Designing a minibinder for the helical face of an ABM domain-containing protein

Some protein surfaces ask for one kind of chemistry. This one asks for several at once: greasy side chains sit among acidic and basic ones, mostly on helices, with a short loop at the edge. A binder has to cover the greasy parts while giving each charge a suitable neighbour. The target is an ABM domain-containing protein from an unclassified deltaproteobacterium, and the binder is a minibinder of 85 residues. Every structure and every binding outcome here is a computer prediction; nothing was measured.

Target sequence: MNFADQESGIYRKRGCGMIISAVRIAAGPKTRDEILAILFSAKGPTESEPACISCRIYTEPRNDKHITYEEVWRDEASLCRHLRSPHYRKVLAAMDLSSEPPEVKFSTVLRTEGMEVIQRVLGKADPVAMSWTKAAASRSDREEQDSDRGNYPEKQGGNGNDIS
Starting binder sequence: MVRIVSAYVFATDDHVTIILRYDDGRVPVIDVKVSDEEGVEELFRILKELARSSKGGGIDLRAPRFLRPANSELVRRAFEVLREA

The two are predicted to dock like this:
Amino acid sequence: MNFADQESGIYRKRGCGMIISAVRIAAGPKTRDEILAILFSAKGPTESEPACISCRIYTEPRNDKHITYEEVWRDEASLCRHLRSPHYRKVLAAMDLSSEPPEVKFSTVLRTEGMEVIQRVLGKADPVAMSWTKAAASRSDREEQDSDRGNYPEKQGGNGNDIS
Amino acid sequence: MVRIVSAYVFATDDHVTIILRYDDGRVPVIDVKVSDEEGVEELFRILKELARSSKGGGIDLRAPRFLRPANSELVRRAFEVLREA
């Protein structure tokens, strides 16, 4: 109720795109496993929320210092409710273990594109991109029954399914 | 048998949240509404039980470093109870 009385301070707009939340924690050698344990404890419940598109923990294989915790939400309102939740308080606890001030970003996604961006910039087919394009095309219904113009791979998932 | 390794205590205007880490890897969260005296009494009942159930003491007690503090007196009192473990 307290939050409802003050109205959210976040300016919400109808039709807002996905929100990407990224928190980058500086993990010292004595705290790294602890930070990961806390983040993994938050990840499961967070992923189970219907408006959570994804929740991922990234590390850097040749640089153990940084851990990035990424959440993708369908809209700002869902993100704000999550930020108030006990699940997110675990994220706050992990941030507090950072040896440097954590880097925190919230990004509004205006649109998402896939391999076609690489193809457009390079002007030629990449063997890997061609493989992905072939797989997406095979998911089309029937070529002779339906137009194939609307069957872009991954475009439907542009709402955050594949932002990595 | 299971020991509390650390406790992160976070307070808002009317809640206290305790994030525990056990040595078996569990990370439970306890969230207590403390907007009245009954809620505060319940918080301290829980804290005393946690203190009694902890073996060996030496819980690493933590509070926010990068966020503005809220209700710092209640957090301080919570730490006093947990340190007696």

On the target, I38, L92, A93 and L97 supply much of the greasy surface. E34 and D96 are acidic, R89 and K90 are basic, and P102 lies in the loop. The starting binder meets them with its strands and with a loop around residues 62 to 67. Each round below tests replacements on the baseline, meaning the best design so far.

Q: In round one, the baseline is the starting binder. Its R21, on strand 2, packs against target E34 and forms a salt bridge with it. V29, on strand 3, packs on P86 and K90. In the loop, R65 hydrogen-bonds to D96 and S98, and F66 packs on M95, D96, P101 and P102. Claim: the R21A/V29N/R65L/F66W variant and the baseline are predicted to bind the target about equally. True or false?

A: False; the variant is predicted to bind worse. The model finds no placement it can trust, so there are no new contacts to read. One likely factor is that leucine at 65 cannot make the side-chain hydrogen bonds that arginine makes there, but four replacements came together and none can be singled out. The baseline stays.

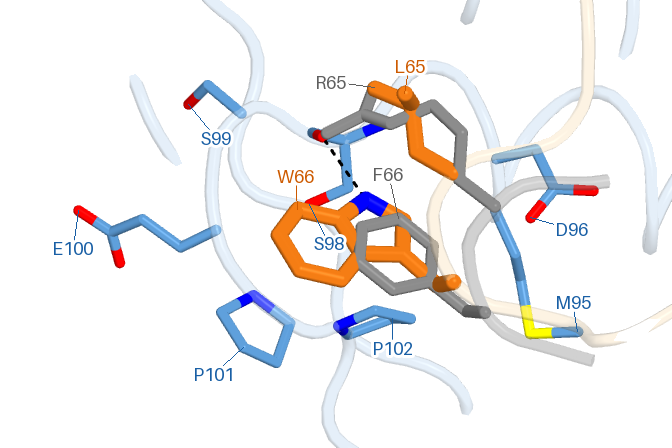
Close-up of F66W and R65L, with the old side chains gray, the new ones orange and target residues blue, including M95, D96, S98 and P102. Throughout, dashed lines are the polar contacts of just the one model drawn; the text counts only contacts that most of the models share.

Q: Round two turns to S6, on strand 1, which only grazes E34, and again to F66. R68 and V75 have no lasting contact with the target. Evaluate S6R/F66Y/R68P/V75I: predicted better binder, worse binder, or equivalent?

A: Better binder, by prediction. R6 now packs on E34 and forms a salt bridge with it, while Y66 keeps all of F66's contacts. P68 and I75 still touch nothing. Nearby, Y8 gains a hydrogen bond to E34 and packing on I38, though R62 gives up its own salt bridge with E34. The likely help is a positive charge placed beside an acidic residue, but the four replacements are not separated. All four join the baseline.

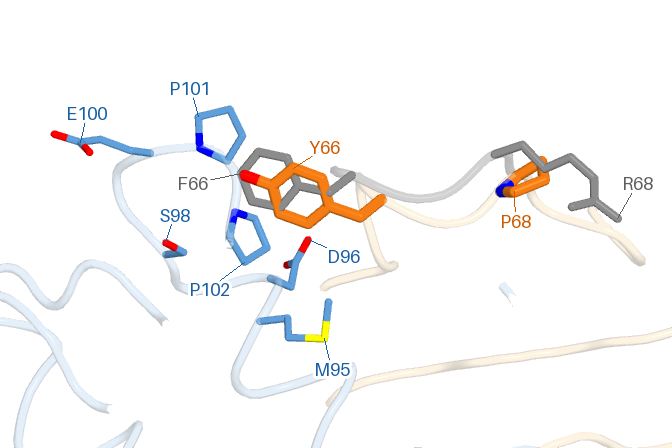
Close-up of F66Y and R68P, with target residues M95, D96, S98, E100, P101 and P102.

Q: Round three concerns two arginines that both reach D96. R62, on strand 4, forms a salt bridge with it, hydrogen-bonds to its backbone and packs on L97. R65 also pairs with D96, and hydrogen-bonds to the backbones of D96 and S98. Can you tell me, please, whether predicted binding gets worse or better with the R62N/R65Y variant?

A: Worse, most likely. The binder settles into a different pose, in which neither N62 nor Y65 holds a lasting contact. Neither residue has a positive charge to offer D96, which probably matters. The baseline is unchanged.

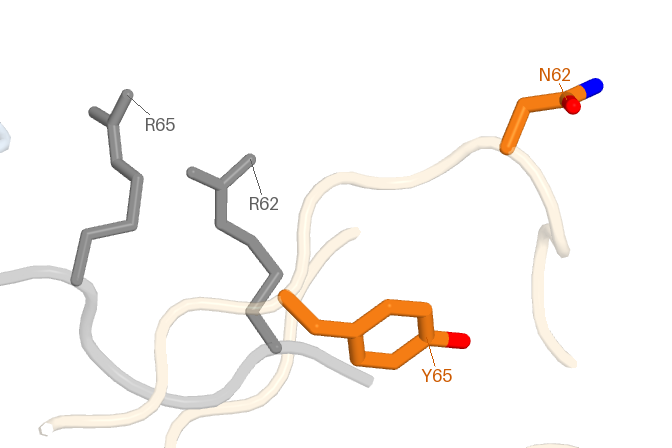
Close-up of R65Y and R62N, with the old binder laid onto the new pose; no target residue is close enough to be drawn.

Q: In round four, Y8 on strand 1 hydrogen-bonds to E34 and packs on I38 and A93, while V29 still packs on P86 and K90. Should Y8R/V29E be avoided?

A: Not necessarily; it is predicted to be neutral. R8 forms a salt bridge with E34 and packs on it and L97, and E29 forms one with K90. In exchange, R6 no longer packs on E34, and F10 and I19 both lose R89. The new charge pairs probably just offset the lost packing. The baseline stays as it was.

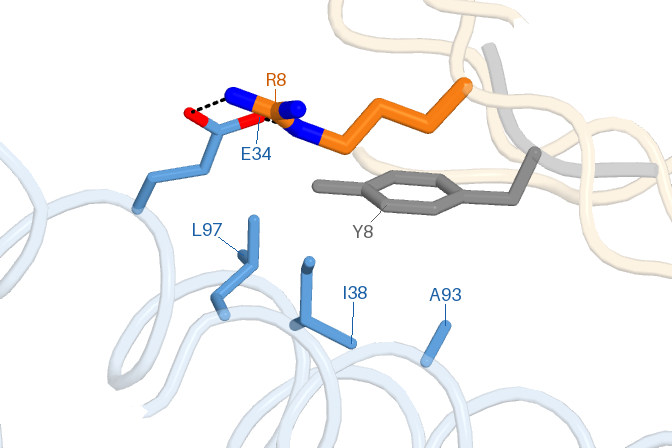
Close-up of Y8R, with target residues E34, I38, A93 and L97.

Q: Round five replaces I19, which packs on R89 and K90 from strand 2, together with V29, R65 and Y66. The last of these packs on M95, D96, P101 and P102. Could I19A/V29F/R65E/Y66H boost the binder's predicted affinity for the target?

A: No, it likely reduces binding, and by a wide margin. No dependable pose emerges. Glutamate at 65 would put a negative charge near acidic D96, a plausible part of the problem, though the other three replacements could contribute. The baseline holds.

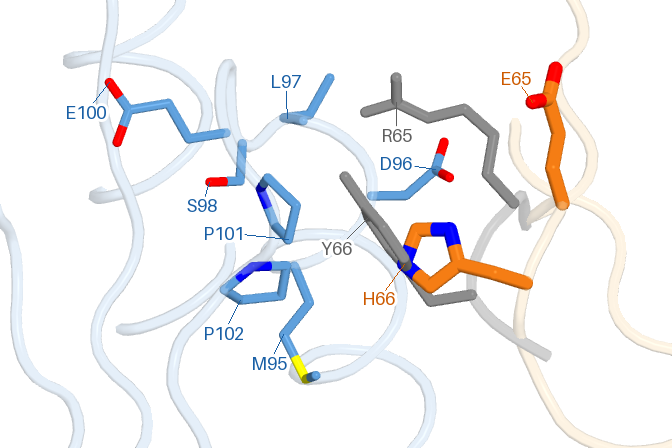
Close-up of Y66H and R65E, with the variant laid onto the earlier design's pose and target residues including M95, D96, S98 and P102.

Q: Round six pairs Y8 with V27, a loop residue that packs on I38 and S41 and whose backbone hydrogen-bonds to S41 and K90. Label the Y8I/V27I variant as a predicted gain, loss, or neutral with respect to binding.

A: Loss, by prediction. I8 reaches only L97, giving up E34, I38 and A93. I27 keeps I38 but loses S41 and both backbone hydrogen bonds. Y66 does gain a hydrogen bond to the backbone of S98. Fewer contacts around I38 and S41 probably explain the drop, but the two replacements can't be told apart. The baseline is kept.

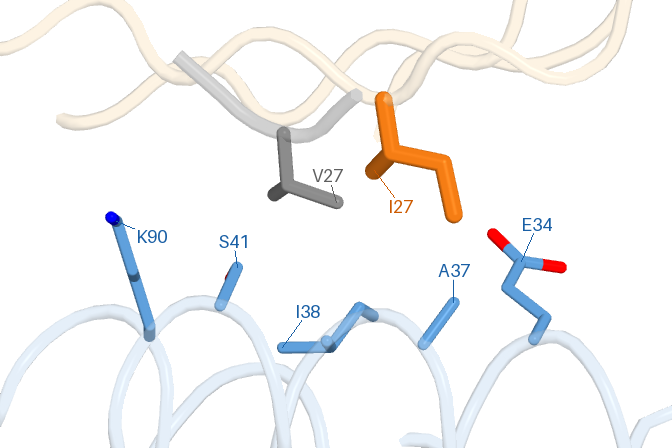
Close-up of V27I, with target residues E34, A37, I38, S41 and K90.

Q: Round seven changes four positions: Y8, with its hydrogen bond to E34; R21, with its salt bridge to the same residue; A63, which just grazes D96; and Y66, packed along M95 to P102. Claim: the Y8F/R21K/A63Y/Y66S variant and the baseline are predicted to bind the target about equally. True or false?

A: True, about equally, by prediction. F8 keeps I38 and A93 and adds L97. K21 still packs on E34 but without the salt bridge, Y63 does no more than A63 did, and S66 has no lasting contact. Extra greasy contact at 8 may make up for the losses elsewhere. The baseline does not change.

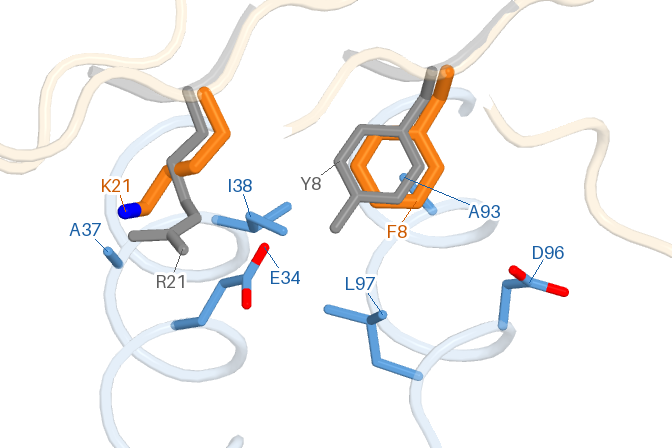
Close-up of Y8F and R21K, with target residues E34, A37, I38, A93, D96 and L97.

Q: Round eight takes in F10, which packs on R89, L92 and A93 from strand 1, along with R21, V29 and R65, whose contacts are as before. Evaluate F10Y/R21Q/V29R/R65K: predicted better binder, worse binder, or equivalent?

A: Worse binder, by a large predicted margin. Again the model offers no pose to rely on. Arginine at 29 would bring a positive charge up to K90, which is also positive, and that may be one cause among four. The baseline remains.

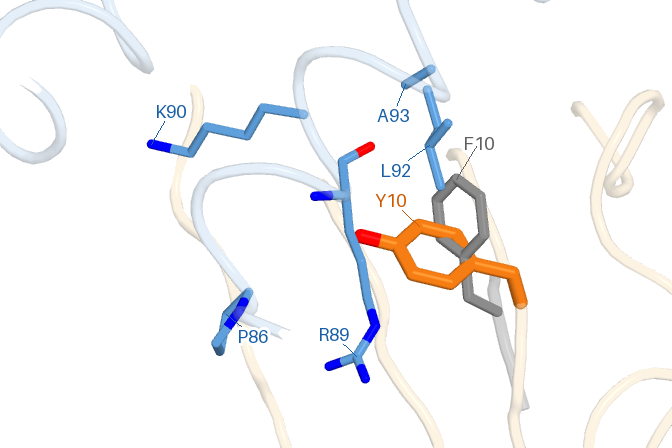
Close-up of F10Y, with the variant laid onto the earlier design's pose and target residues P86, R89, K90, L92 and A93.

Q: In round nine, T17 on strand 2 packs on R89 and hydrogen-bonds to it, and R21 keeps its salt bridge with E34. Can you tell me, please, whether predicted binding gets worse or better with the T17N/R21K variant?

A: Worse, most likely, and by a lot. N17 still packs on R89 but loses the hydrogen bond, and K21 loses the salt bridge. Y8 also lets go of E34 and I38. R21K was part of the neutral mix in round seven, so suspicion leans toward T17N, without proof. The baseline stands.

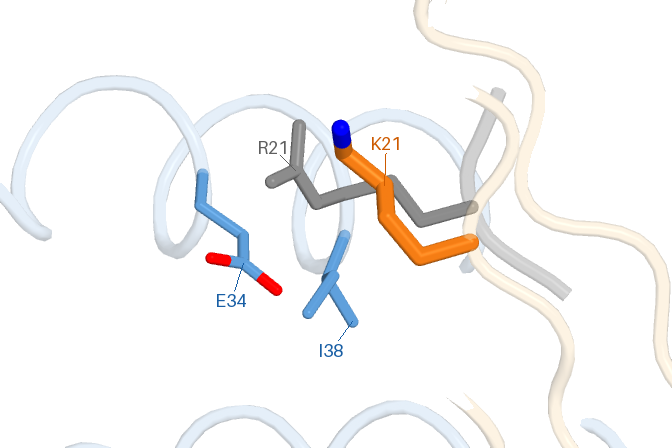
Close-up of R21K, with target residues E34 and I38.

Q: Round ten returns to Y8, hydrogen-bonded to E34 and packed on I38 and A93, and to V29, packed on P86 and K90. Should Y8F/V29L be avoided?

A: No, it is predicted to boost binding, and strongly. F8 gives up the hydrogen bond but keeps I38 and A93 and adds L97, which R6 now touches too. L29 makes the same contacts as V29. A purely greasy ring probably suits this patch, though the share owed to V29L is unknown. Both replacements enter the baseline.

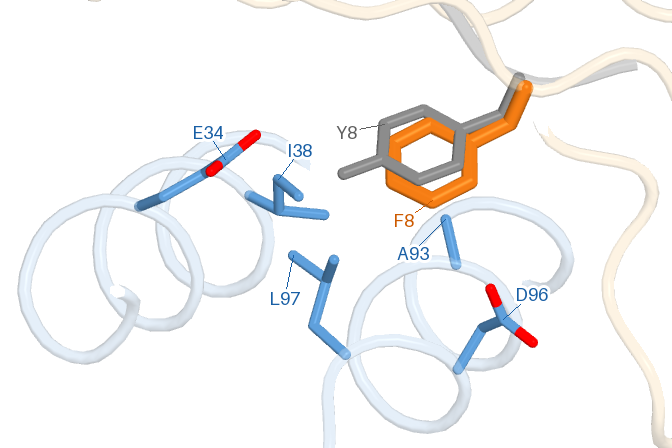
Close-up of Y8F, with target residues E34, I38, A93, D96 and L97.

Q: Round eleven alters two residues with no lasting contact with the target, H15 on strand 2 and E73 on helix 2. Could H15L/E73D boost the binder's predicted affinity for the target?

A: No, it likely reduces binding, by a wide margin. L15 just brushes R89, D73 touches nothing, and D31 loses its packing on P86. These small shifts don't explain so large a drop. The baseline is retained.

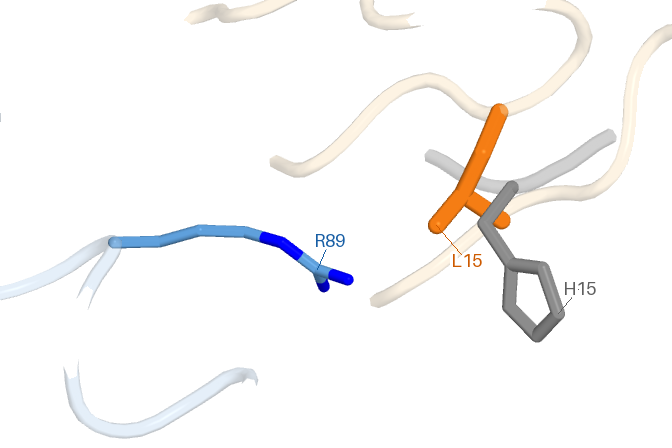
Close-up of H15L, with target residue R89.

Q: Round twelve replaces V5, at the start of strand 1 and without lasting contact, and R21, still packed on E34 and paired with it. Label the V5R/R21V variant as a predicted gain, loss, or neutral with respect to binding.

A: Gain, by prediction. R5 lightly touches E34. V21 loses the salt bridge but still packs on E34 and adds I38. Greasy valine probably suits I38, while R6 goes on supplying a charge for E34. The two replacements are not separated, and both are carried forward.

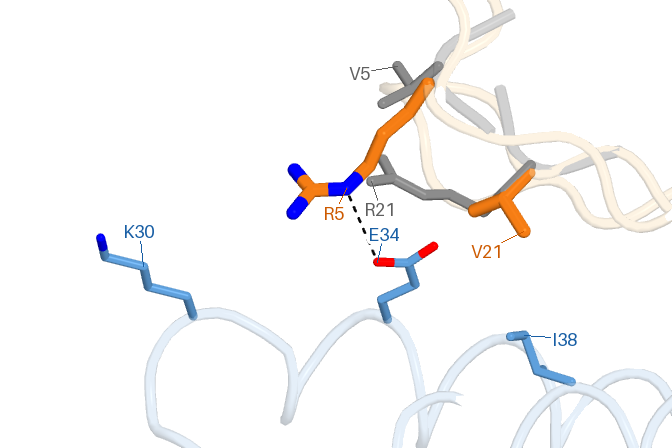
Close-up of R21V and V5R, with target residues K30, E34 and I38.

Q: Round thirteen combines H15, still without lasting contact, with R65, which forms a salt bridge with D96 and hydrogen-bonds to its backbone. Claim: the H15L/R65K variant and the baseline are predicted to bind the target about equally. True or false?

A: False; the variant is predicted to bind much worse. K65 keeps hydrogen bonds to D96 but not the salt bridge, and L15 only skims R89. The lost charge pairing may matter, but H15L could equally be to blame. The baseline stays put.

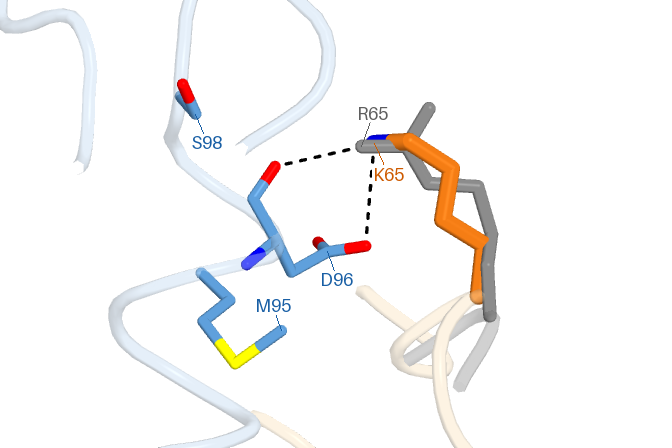
Close-up of R65K, with target residues M95, D96 and S98.

Q: Round fourteen replaces R6, which packs on E34 and L97 and pairs with E34, and Y66, which packs on M95, D96 and P102. Evaluate R6W/Y66D: predicted better binder, worse binder, or equivalent?

A: Worse binder, by a large predicted margin. W6 packs on T31, E34 and L97, but D66 holds nothing, and F8 slips off I38 onto D96. Uncharged tryptophan cannot replace the salt bridge with E34, a likely part of the loss. The baseline carries on.

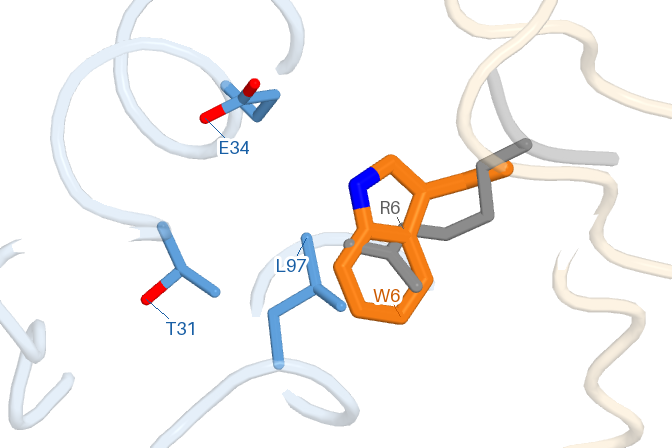
Close-up of R6W, with target residues T31, E34 and L97.

Q: Round fifteen pairs H15 with R76 on helix 2; neither has a lasting contact with the target. Can you tell me, please, whether predicted binding gets worse or better with the H15L/R76E variant?

A: Worse, most likely. L15 grazes R89, E76 touches nothing, F10 loses A93, and the backbone of V27 gains a hydrogen bond to S41. The contacts give no clear reason. H15L has now come with a predicted loss alongside three different partners, which is suggestive, but it was never tried alone. The baseline is untouched.

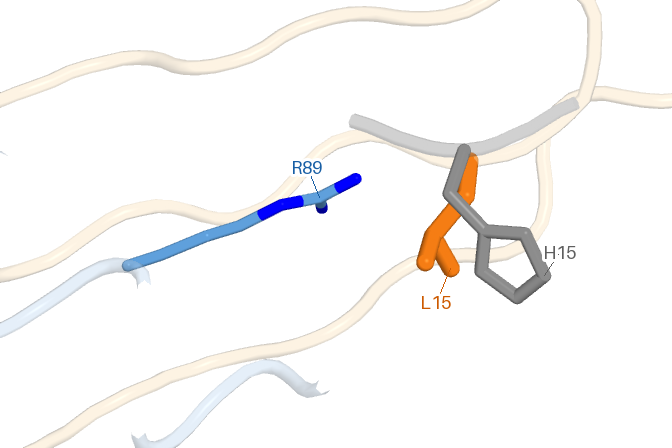
Close-up of H15L, with target residue R89.

Q: Round sixteen replaces R6, paired with E34; G25, a loop residue that grazes A37; L29, packed on P86 and K90; and Y66, packed on M95, D96 and P102. Should R6W/G25S/L29R/Y66A be avoided?

A: Yes, binding is predicted to drop sharply. The model cannot place this variant with confidence. As in round eight, arginine at 29 would set like charges side by side at K90, a possible contributor among four. The baseline stays.

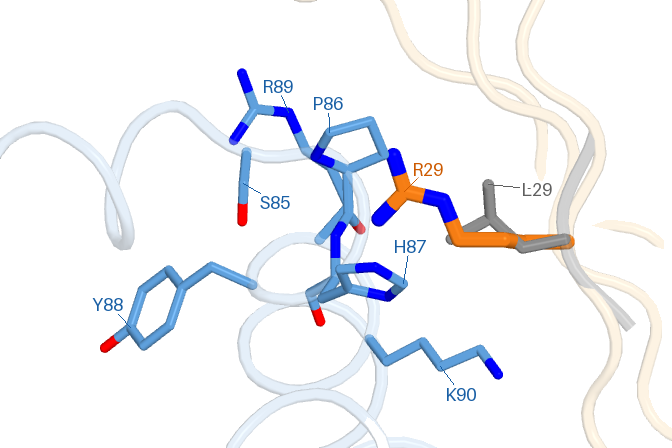
Close-up of L29R, with the variant laid onto the earlier design's pose and target residues including P86, R89 and K90.

The best design is therefore the one from round twelve. It carries V5R, S6R, Y8F, R21V, V29L, F66Y, R68P and V75I, and it is predicted to bind far better than the starting binder.

Final binder sequence: MVRIRRAFVFATDDHVTIILVYDDGRVPLIDVKVSDEEGVEELFRILKELARSSKGGGIDLRAPRYLPPANSELIRRAFEVLREA

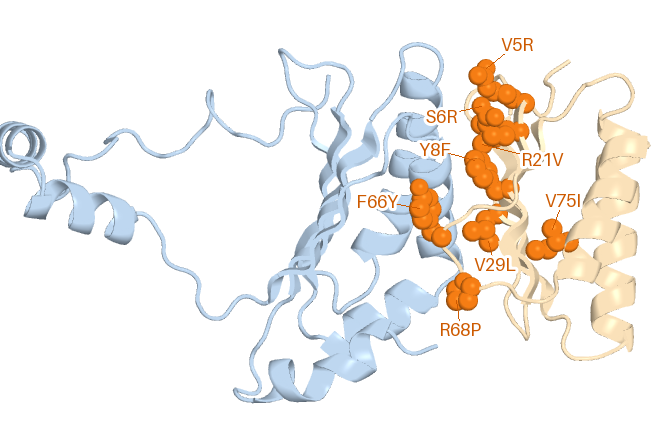
The whole final complex, with the target pale blue, the binder pale orange and the side chains that differ from the start shown as orange spheres.

What does this target want from a binder? The predictions favor a greasy centre with well-placed positive charges around it. At position 8, phenylalanine covers I38, A93 and L97; isoleucine came with a loss, and arginine was merely neutral. F10 covers L92 and A93, and its one replacement, tyrosine, sat in a failed group. Position 21 can be arginine or valine, with valine favored once R6 pairs with E34. Position 29 suits a greasy leucine against P86 and K90; glutamate was tolerated, but arginine came with large losses twice.

Arginine is the safest choice at 65, beside D96: leucine, tyrosine, glutamate and lysine all came with losses, though always in company. R62 offers D96 a second positive charge. At 66, tyrosine is favored for its reach over M95, D96 and P102. Serine passed in one neutral mix, while tryptophan, histidine, aspartate and alanine all appeared in losing ones. T17 and V27 are best kept, and so is H15, even though its contacts don't say why. Above all, avoid negative charge near D96 and positive charge near K90.